Researcher: The target is an AraC effector-binding domain-containing protein from Chloroflexota.

Target sequence: MEFIMKSNEVRITELKGMKVVSFVGFGAEPEGMALSAMFEWAAKHDYFNSEQPRCFGFNNPDPSPGSSNYGYEVWLAIPEGISVEDKPVKEFGGGLYAVSNCYGNIEQAGTFIPSSWKKLVEWVENSPYQMGKHQWLEEQLPFQGLSLPEMNTQGKLNLDLFLPIRK

Starting minibinder: MKYIWLILWAVILALRIAFRRSDSDSDSESDYEYDLKNGTLSEEVIRRDGVITILVTVDTEEETLNYRFVYEGGNLNLYIE

Computed backbone of the complex, before any changes:
């Protein structure tokens, strides 16, 4: 009951280094552009057939005052043993993060996601940790309440927010 | 379920696009088609009276799969055709 509309407990996590391929969008709706490019690539490569990939997103560039345009970058993590020959592979070094889960109705993403980031930032500001300088991330998770294979689910967007920290 | 993660990601993407458009309150129909390694995934996205129906077809050399998803009021239900 408290899991859908309430802030989840903050976890401290060391994210391991990983290889990623990157997809970008820029404009008024850059998230859709980046996610579409990622999906088109992943679908062609049988990438999603047997397990959920790890998919991270972040603004790049961040919104600027006076501009309706901004960027979004999506990283699709490449599992060990998968060969990628048609796109550059980036090395992400990982790092220490404060992590919280958020979820909500898809139509309300523009409200609950920023609110959840604000709460996570406030948590860190009131903690012994300091803000880190490595890349913040939001990870797209499976829909909340998804029960496979029967597919009875609530259609909640479900994300983990990764705020970089240091001791 | 074969292709389950592919289908779920296609549905997530369709819904995110549907709710990011400036006229998200109006009825609409959209079609999307994606190449797979050995086939296609297509989606017909129908928004009517606040309900979004997503018809997914996965058509490969081995099989054709058809799924109907209905999103209404924060709930997503699957109906196997």
């Amino acid at each position: 009951m408290e899991f859908i509309m309430k802030s989840n407990e903050v976890r401290i996590t060391e994210l391991k280094g990983m290889k990623v391929v990157s997809f970008v969008g820029f404009g008024a709706e850059p998230e859709g552009m980046a996610l579409s490019a990622m999906f088109e690539w992943a679908a062609k490569h049988d990438y999603f057939n047997s397990e959920q990939p790890r998919c991270f997103g972040f603004n790049n560039p961040d919104p600027s005052p006076g501009s309706s345009n901004y960027g979004y970058e999506v990283w699709l993590a490449i599992p060990e043993g998968i060969s990628v020959e048609d796109k550059p592979v980036k090395e992400f070094g990982g790092g220490l993060y404060a992590v919280s889960n958020c979820y909500g109705n898809i139509e309300q993403a523009g409200t609950f996601i920023p609110s959840s980031w604000k709460k996570l930032v406030e948590w860190v500001e009131n903690s012994p940790y300091q803000m880190g300088k490595h890349q913040w991330l939001e990870e797209q998770l499976p829909f909340q309440g998804l029960s496979l294979p029967e597919m009875n689910t609530q259609g909640k967007l479900n994300l983990d927010l990764f705020l970089p920290i240091r001791k | 379920m074969k292709y389950i993660w592919l289908i779920l990601w296609a549905v997530i993407l369709a819904l995110r696009i549907a709710f990011r458009r400036s006229d998200s309150d109006s009825d609409s129909e959209s079609d999307y088609e994606y190449d797979l390694k050995n086939g296609t995934l297509s989606e017909e996205v129908i928004r009517r009276d606040g309900v979004i129906t997503i018809l997914v077809t996965v058509d490969t050399e081995e099989e054709t799969l058809n799924y109907r998803f209905v999103y209404e009021g924060g709930n997503l239900n699957l109906y196997i055709e």

Modeller: All structures and binding changes here are computed predictions, not measurements.

Researcher: Would the binder edit I12Q be expected to hurt how it sticks to the target?

Modeller: No, likely no real effect. Position 12, on the binder's first helix, rests against target F143 with either side chain, so that contact apparently tolerates a polar amide. The starting design remains the baseline.

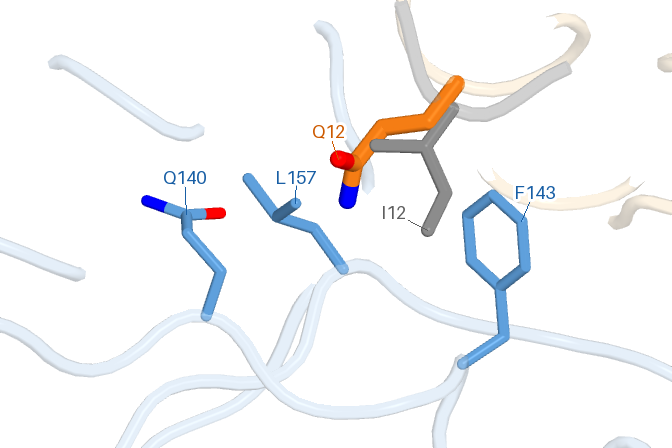
I12Q near target Q140, F143 and L157, with the old side chain gray, the new one orange and target residues blue. Only one of the repeated predictions is pictured each time, with dashes for its possible hydrogen bonds; the text goes by what most predictions agree on, which may be fewer bonds.

Researcher: Does R20E/L36R strengthen the predicted hold?

Modeller: No, predicted binding gets much weaker. Binder R20, on the helix, forms salt bridges with target E29 and E31 and a hydrogen bond to target Y70. Glutamate loses them all, plausibly repelled by that acidic patch. R36, on the first strand, pairs with target E29, but the pose shifts and the two edits' effects can't be separated.

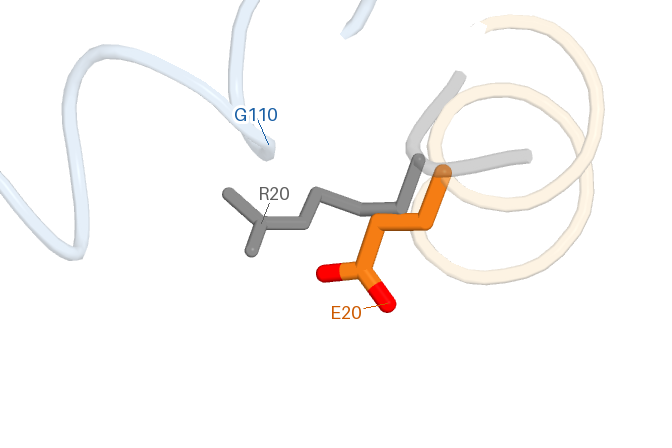
R20E near target G110, with the old binder laid onto the new pose.

Researcher: Predict the outcome of F19G/K37D on complex formation.

Modeller: It's predicted to be disfavoured. The binder's helical F19 lies against target I106 and E107, and its loop residue K37 against target D46. Both replacements only graze those partners. Glycine removes the ring and can loosen a helix, while aspartate brings like charges together, so either could be responsible.

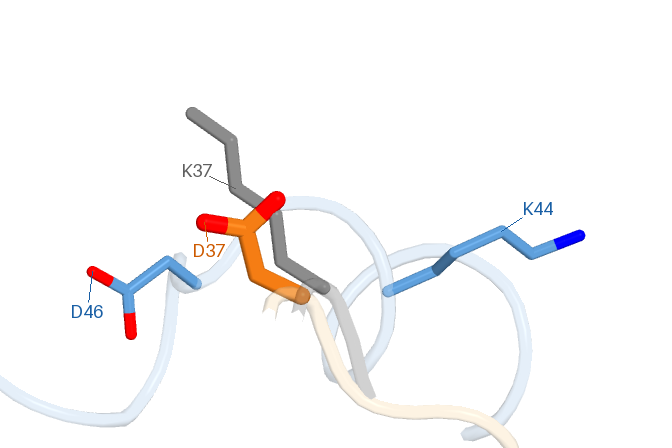
K37D beside target K44 and D46.

Researcher: Would I12L/Y71W hurt in the predictions?

Modeller: No, binding should stay about the same. L12 keeps touching target F143. On the binder's fourth strand, W71 gives up tyrosine's hydrogen bond to target E107 and settles against target I106 and F143. New hydrophobic contact may offset the loss, but the baseline stays.

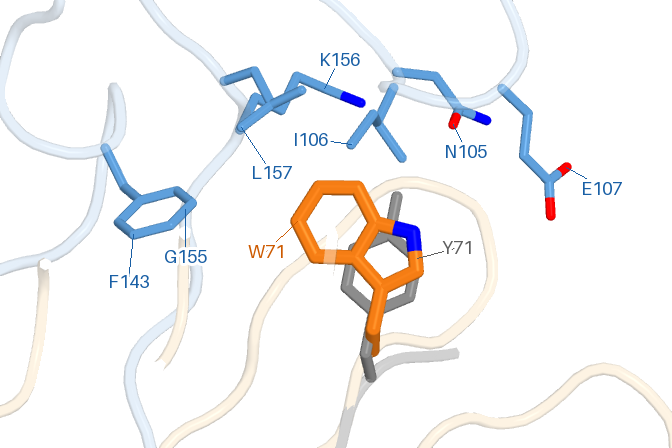
Y71W among target residues including I106, E107 and F143.

Researcher: Is L6Y/D35Y expected to strengthen the hold?

Modeller: No, predicted binding is far weaker, and the binder can't be placed with confidence. Its helical L6 normally nestles among target F39, A43 and F48, while D35, on the first strand, is peripheral. Tyrosine may be too bulky at 6, though without a reliable structure that's a guess.

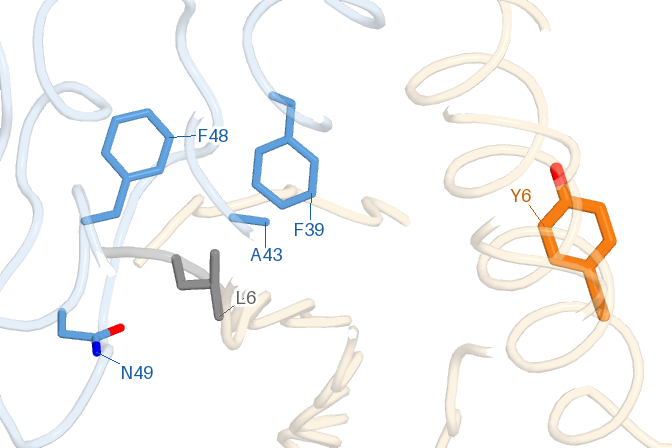
L6Y near target F39, A43 and F48, with the variant laid onto the earlier design's pose.

Researcher: What's the predicted outcome of A10Y/L78F?

Modeller: Complex formation is predicted to be strongly disfavoured. Helix position 10 still touches target F39, while position 78, on the fifth strand, swaps target M151 for L148. Binder W9 loses target F39, and binder L6 loses target F48. The added bulk may unseat the helix, though neither edit is isolated.

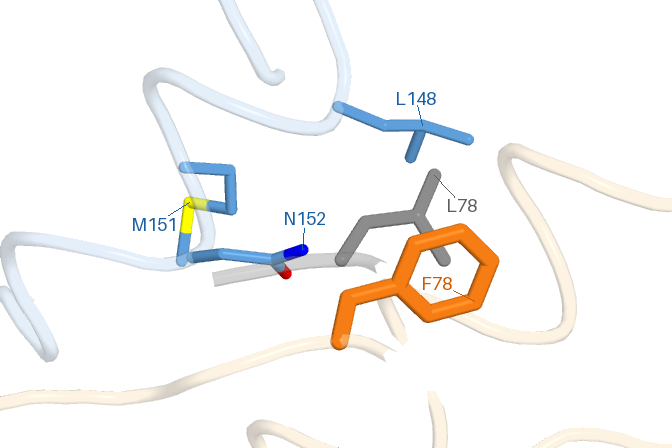
L78F near target L148, M151 and N152.

Researcher: Would Y71F hurt how the binder sticks?

Modeller: Yes, it's predicted to hurt. The ring still meets target E107 and G155, and adds I106, but without the hydroxyl it can't hydrogen-bond to E107. That probably explains the drop. The tryptophan design also lacks this bond, but its larger ring reaches target F143, which may compensate.

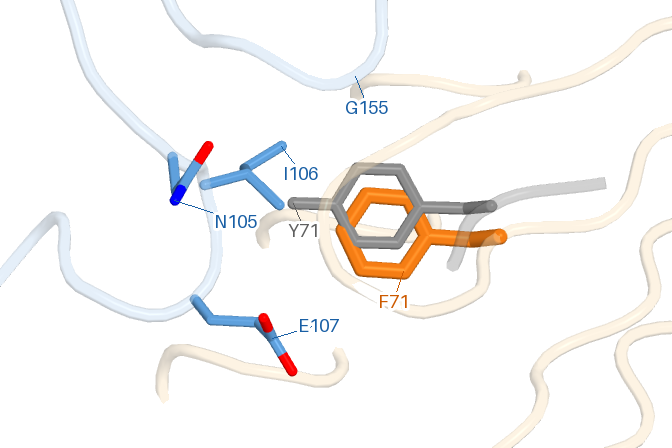
Y71F beside target N105, I106, E107 and G155.

Researcher: Does M1F/L13Q strengthen modelled binding?

Modeller: No, modelled binding gets much weaker. The binder's previously unengaged first residue now reaches target L148 and P149. Mid-helix, L13's packing against target L35, S36 and F39 gives way to hydrogen bonds with S36 and the backbone of G32. I suspect those poorly replace hydrophobic contact, though M1F could contribute.

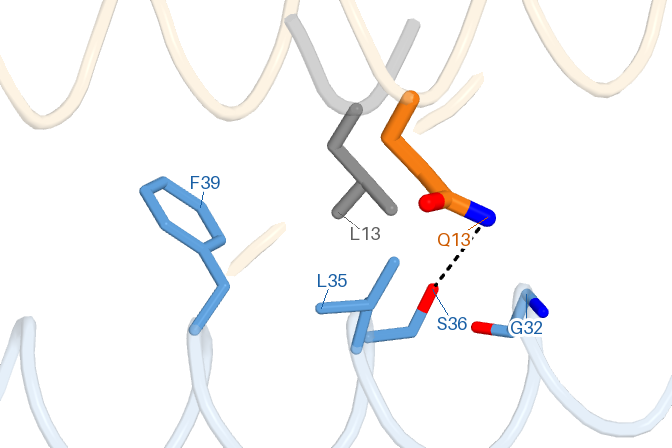
L13Q beside target G32, L35, S36 and F39.

Researcher: Predict how F69W/G74Y affects complex formation.

Modeller: It's predicted to be disfavoured. Position 69, on the fourth strand, moves from target M151 to N152. Loop residue Y74 touches target N105, E107 and Q108, but loses glycine's backbone hydrogen bond to target G155. Binder L78 also leaves target M151, so the larger rings may disturb this edge.

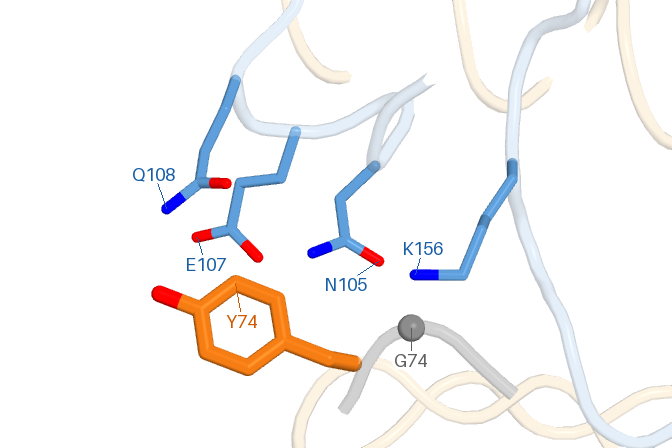
G74Y near target N105, E107, Q108 and K156.

Researcher: Would I12M be expected to hurt?

Modeller: No, likely no real effect. Methionine leans on target F143 as isoleucine does, again suggesting a tolerant position. The baseline is still the starting design.

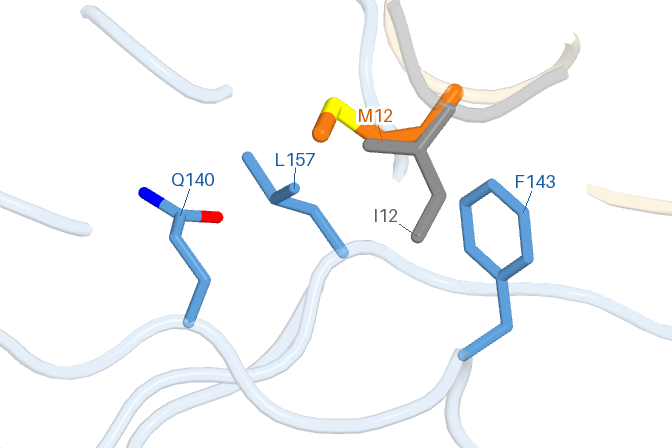
I12M near target Q140, F143 and L157.

Researcher: Does Y71L/G74H tighten the predicted hold?

Modeller: No, predicted binding drops sharply. H74 keeps the backbone bond to target G155 and adds a hydrogen bond to target N105, but L71 loses target E107 and scarcely reaches G155. Binder R16 also loses its bond to target Q140, and binder R20 its salt bridge to target E31. The missing ring at 71 is a plausible but unproven cause.

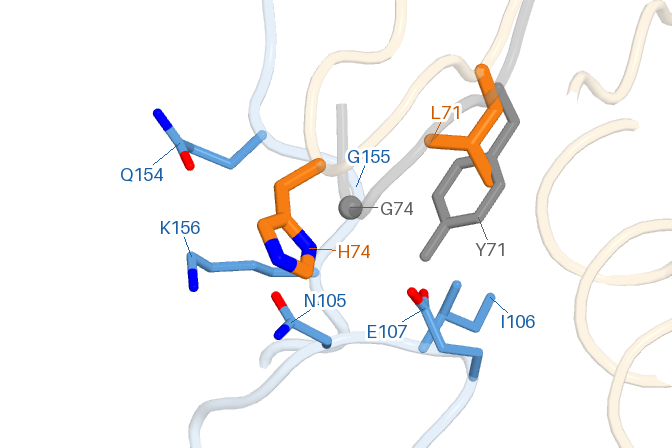
G74H and Y71L near target residues including N105, E107 and G155.

Researcher: What's the predicted outcome of W9Y/L78A?

Modeller: Complex formation is predicted to be favoured, making this the new baseline. On the helix, Y9 keeps tryptophan's contacts with target M38, F39 and F48, exchanging C55 and Q140 for Q52. A78 still touches target M151. Binder W5 gains a hydrogen bond to the backbone of target S50, while binder Y67 and I80 reach target L148 and P149, respectively. Smaller side chains may let the surfaces settle together, but neither edit earns the credit alone.

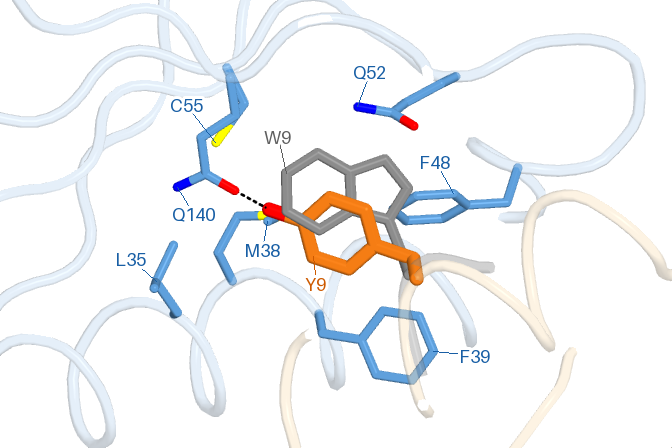
W9Y among target residues including M38, F39, F48 and Q52.

Researcher: Would R21E/Y67R hurt this baseline?

Modeller: Yes, it's predicted to hurt. R21, in the loop after the binder's helix, touches target E29 and makes a backbone hydrogen bond there. Y67, on the fourth strand, rests on target L148. Neither replacement keeps a steady contact. Charge repulsion at 21 or lost packing at 67 could explain it.

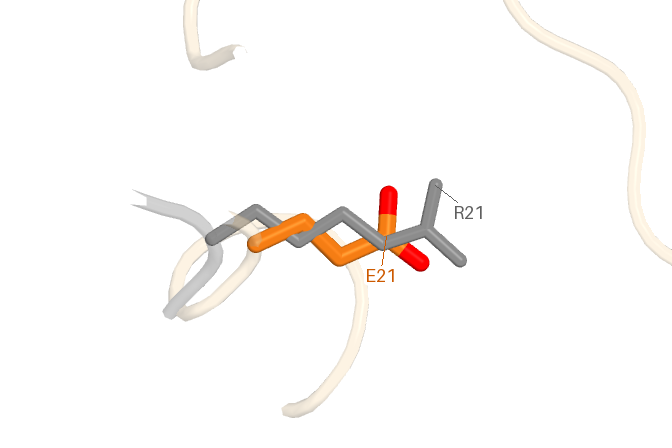
R21E, with the old binder laid onto the new pose and no target residue close enough to draw.

Researcher: Does I12Q strengthen the predicted hold now that W9Y/L78A is in place?

Modeller: Yes, predicted binding strengthens, and I12Q joins the baseline. Glutamine keeps target F143 and also reaches target L157, although the contacts from binder Y67 and I80 disappear. The contacts don't fully explain the gain, but the same edit is neutral in the starting design, so its value seems to depend on the surrounding sequence.

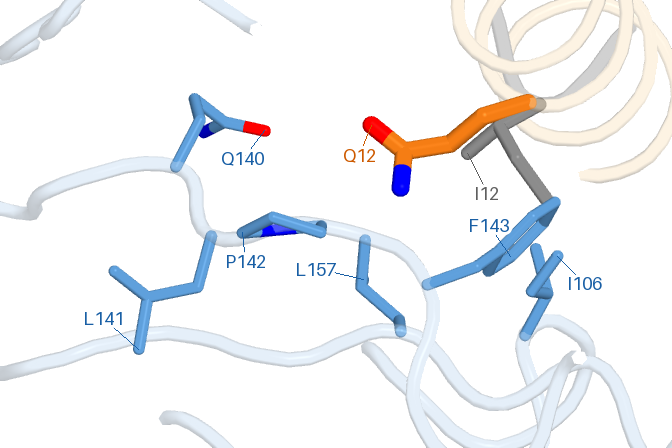
I12Q among target residues including Q140, F143 and L157.

Researcher: Predict the effect of F19L/N75D on complex formation.

Modeller: It's predicted to be disfavoured. L19 still meets target I106 and E107, and position 75, on the fifth strand, stays marginal. Further away, binder L6 and Y9 both lose target F48. Leucine may support the helix less well than phenylalanine, which would fit the glycine design too, but both come with a second edit.

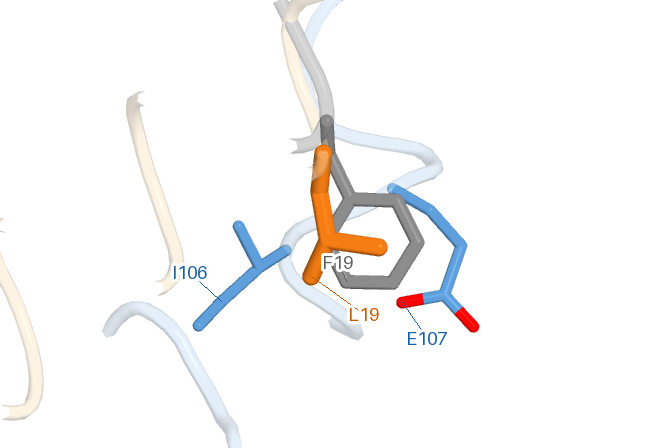
F19L beside target I106 and E107.

Researcher: Would S24D hurt in the predictions?

Modeller: No, binding should be essentially unchanged. This binder loop position makes no lasting target contact with either residue. Nearby, binder R21 gains a salt bridge to target E29 without evident benefit, so the edit isn't kept.

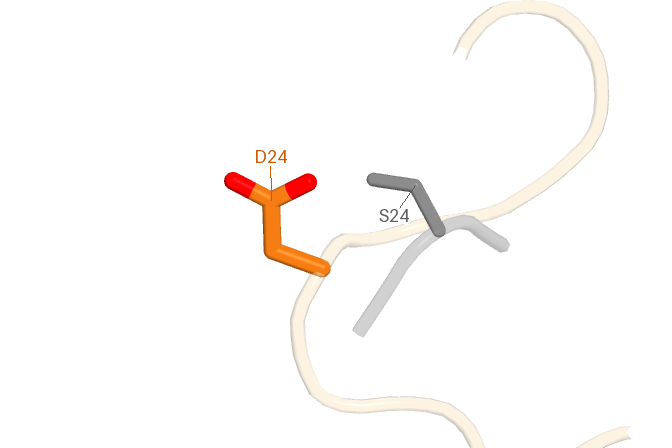
S24D, with no target residue close enough to draw.

Researcher: Is L13N expected to strengthen the hold?

Modeller: No, predicted binding gets much weaker. Asparagine hydrogen-bonds to target S36 but gives up leucine's packing on target L35 and F39, and binder W5 rearranges, losing target S50 and P142. This single edit echoes the L13Q design, suggesting that the site needs hydrophobic contact more than a hydrogen bond.

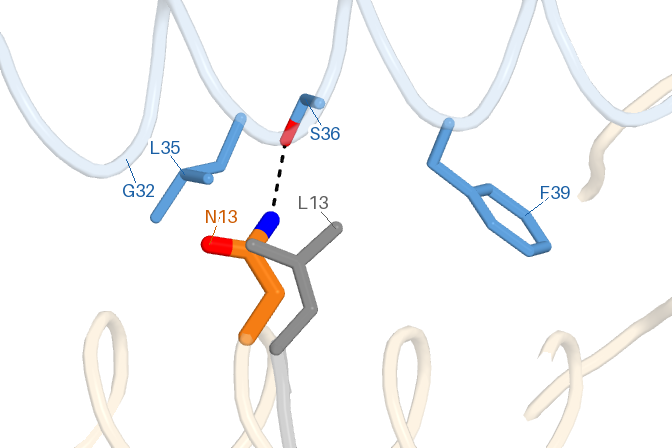
L13N beside target G32, L35, S36 and F39.

Researcher: Which design is best overall?

Modeller: The one carrying W9Y/I12Q/L78A, which has a confidently modelled interface and is predicted to bind better than the start.

Final sequence: MKYIWLILYAVQLALRIAFRRSDSDSDSESDYEYDLKNGTLSEEVIRRDGVITILVTVDTEEETLNYRFVYEGGNLNAYIE

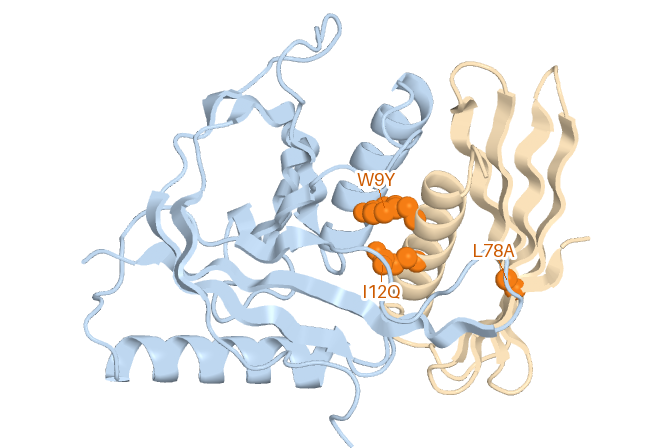
The final complex, with the target pale blue, the binder pale orange and side chains differing from the start as orange spheres.

Researcher: What does this target want from a binder?

Modeller: The predictions favour a helix laying W5, L6, Y9, A10 and L13 against the target surface around L35, M38, F39 and F48. The clearest preference is leucine over a polar amide at 13. Position 12 is tolerant, with glutamine favoured alongside W9Y/L78A.

Further along, the favoured binder keeps R16 bonded to target Q140, F19 against target I106, and a positive R20 facing target E31. Off the helix, K37 pairs with target D46, and L76 makes a backbone bond to target T153. Position 71 prefers a ring with something extra: tyrosine's bond to target E107, or perhaps tryptophan's reach.

The predictions argue against acidic residues at binder positions 20, 21 and 37, bulky rings at 6, 10, 74 and 78, and shrinking F19. Those cautions all come from paired edits, so each is less certain than the lessons at 13 and 71.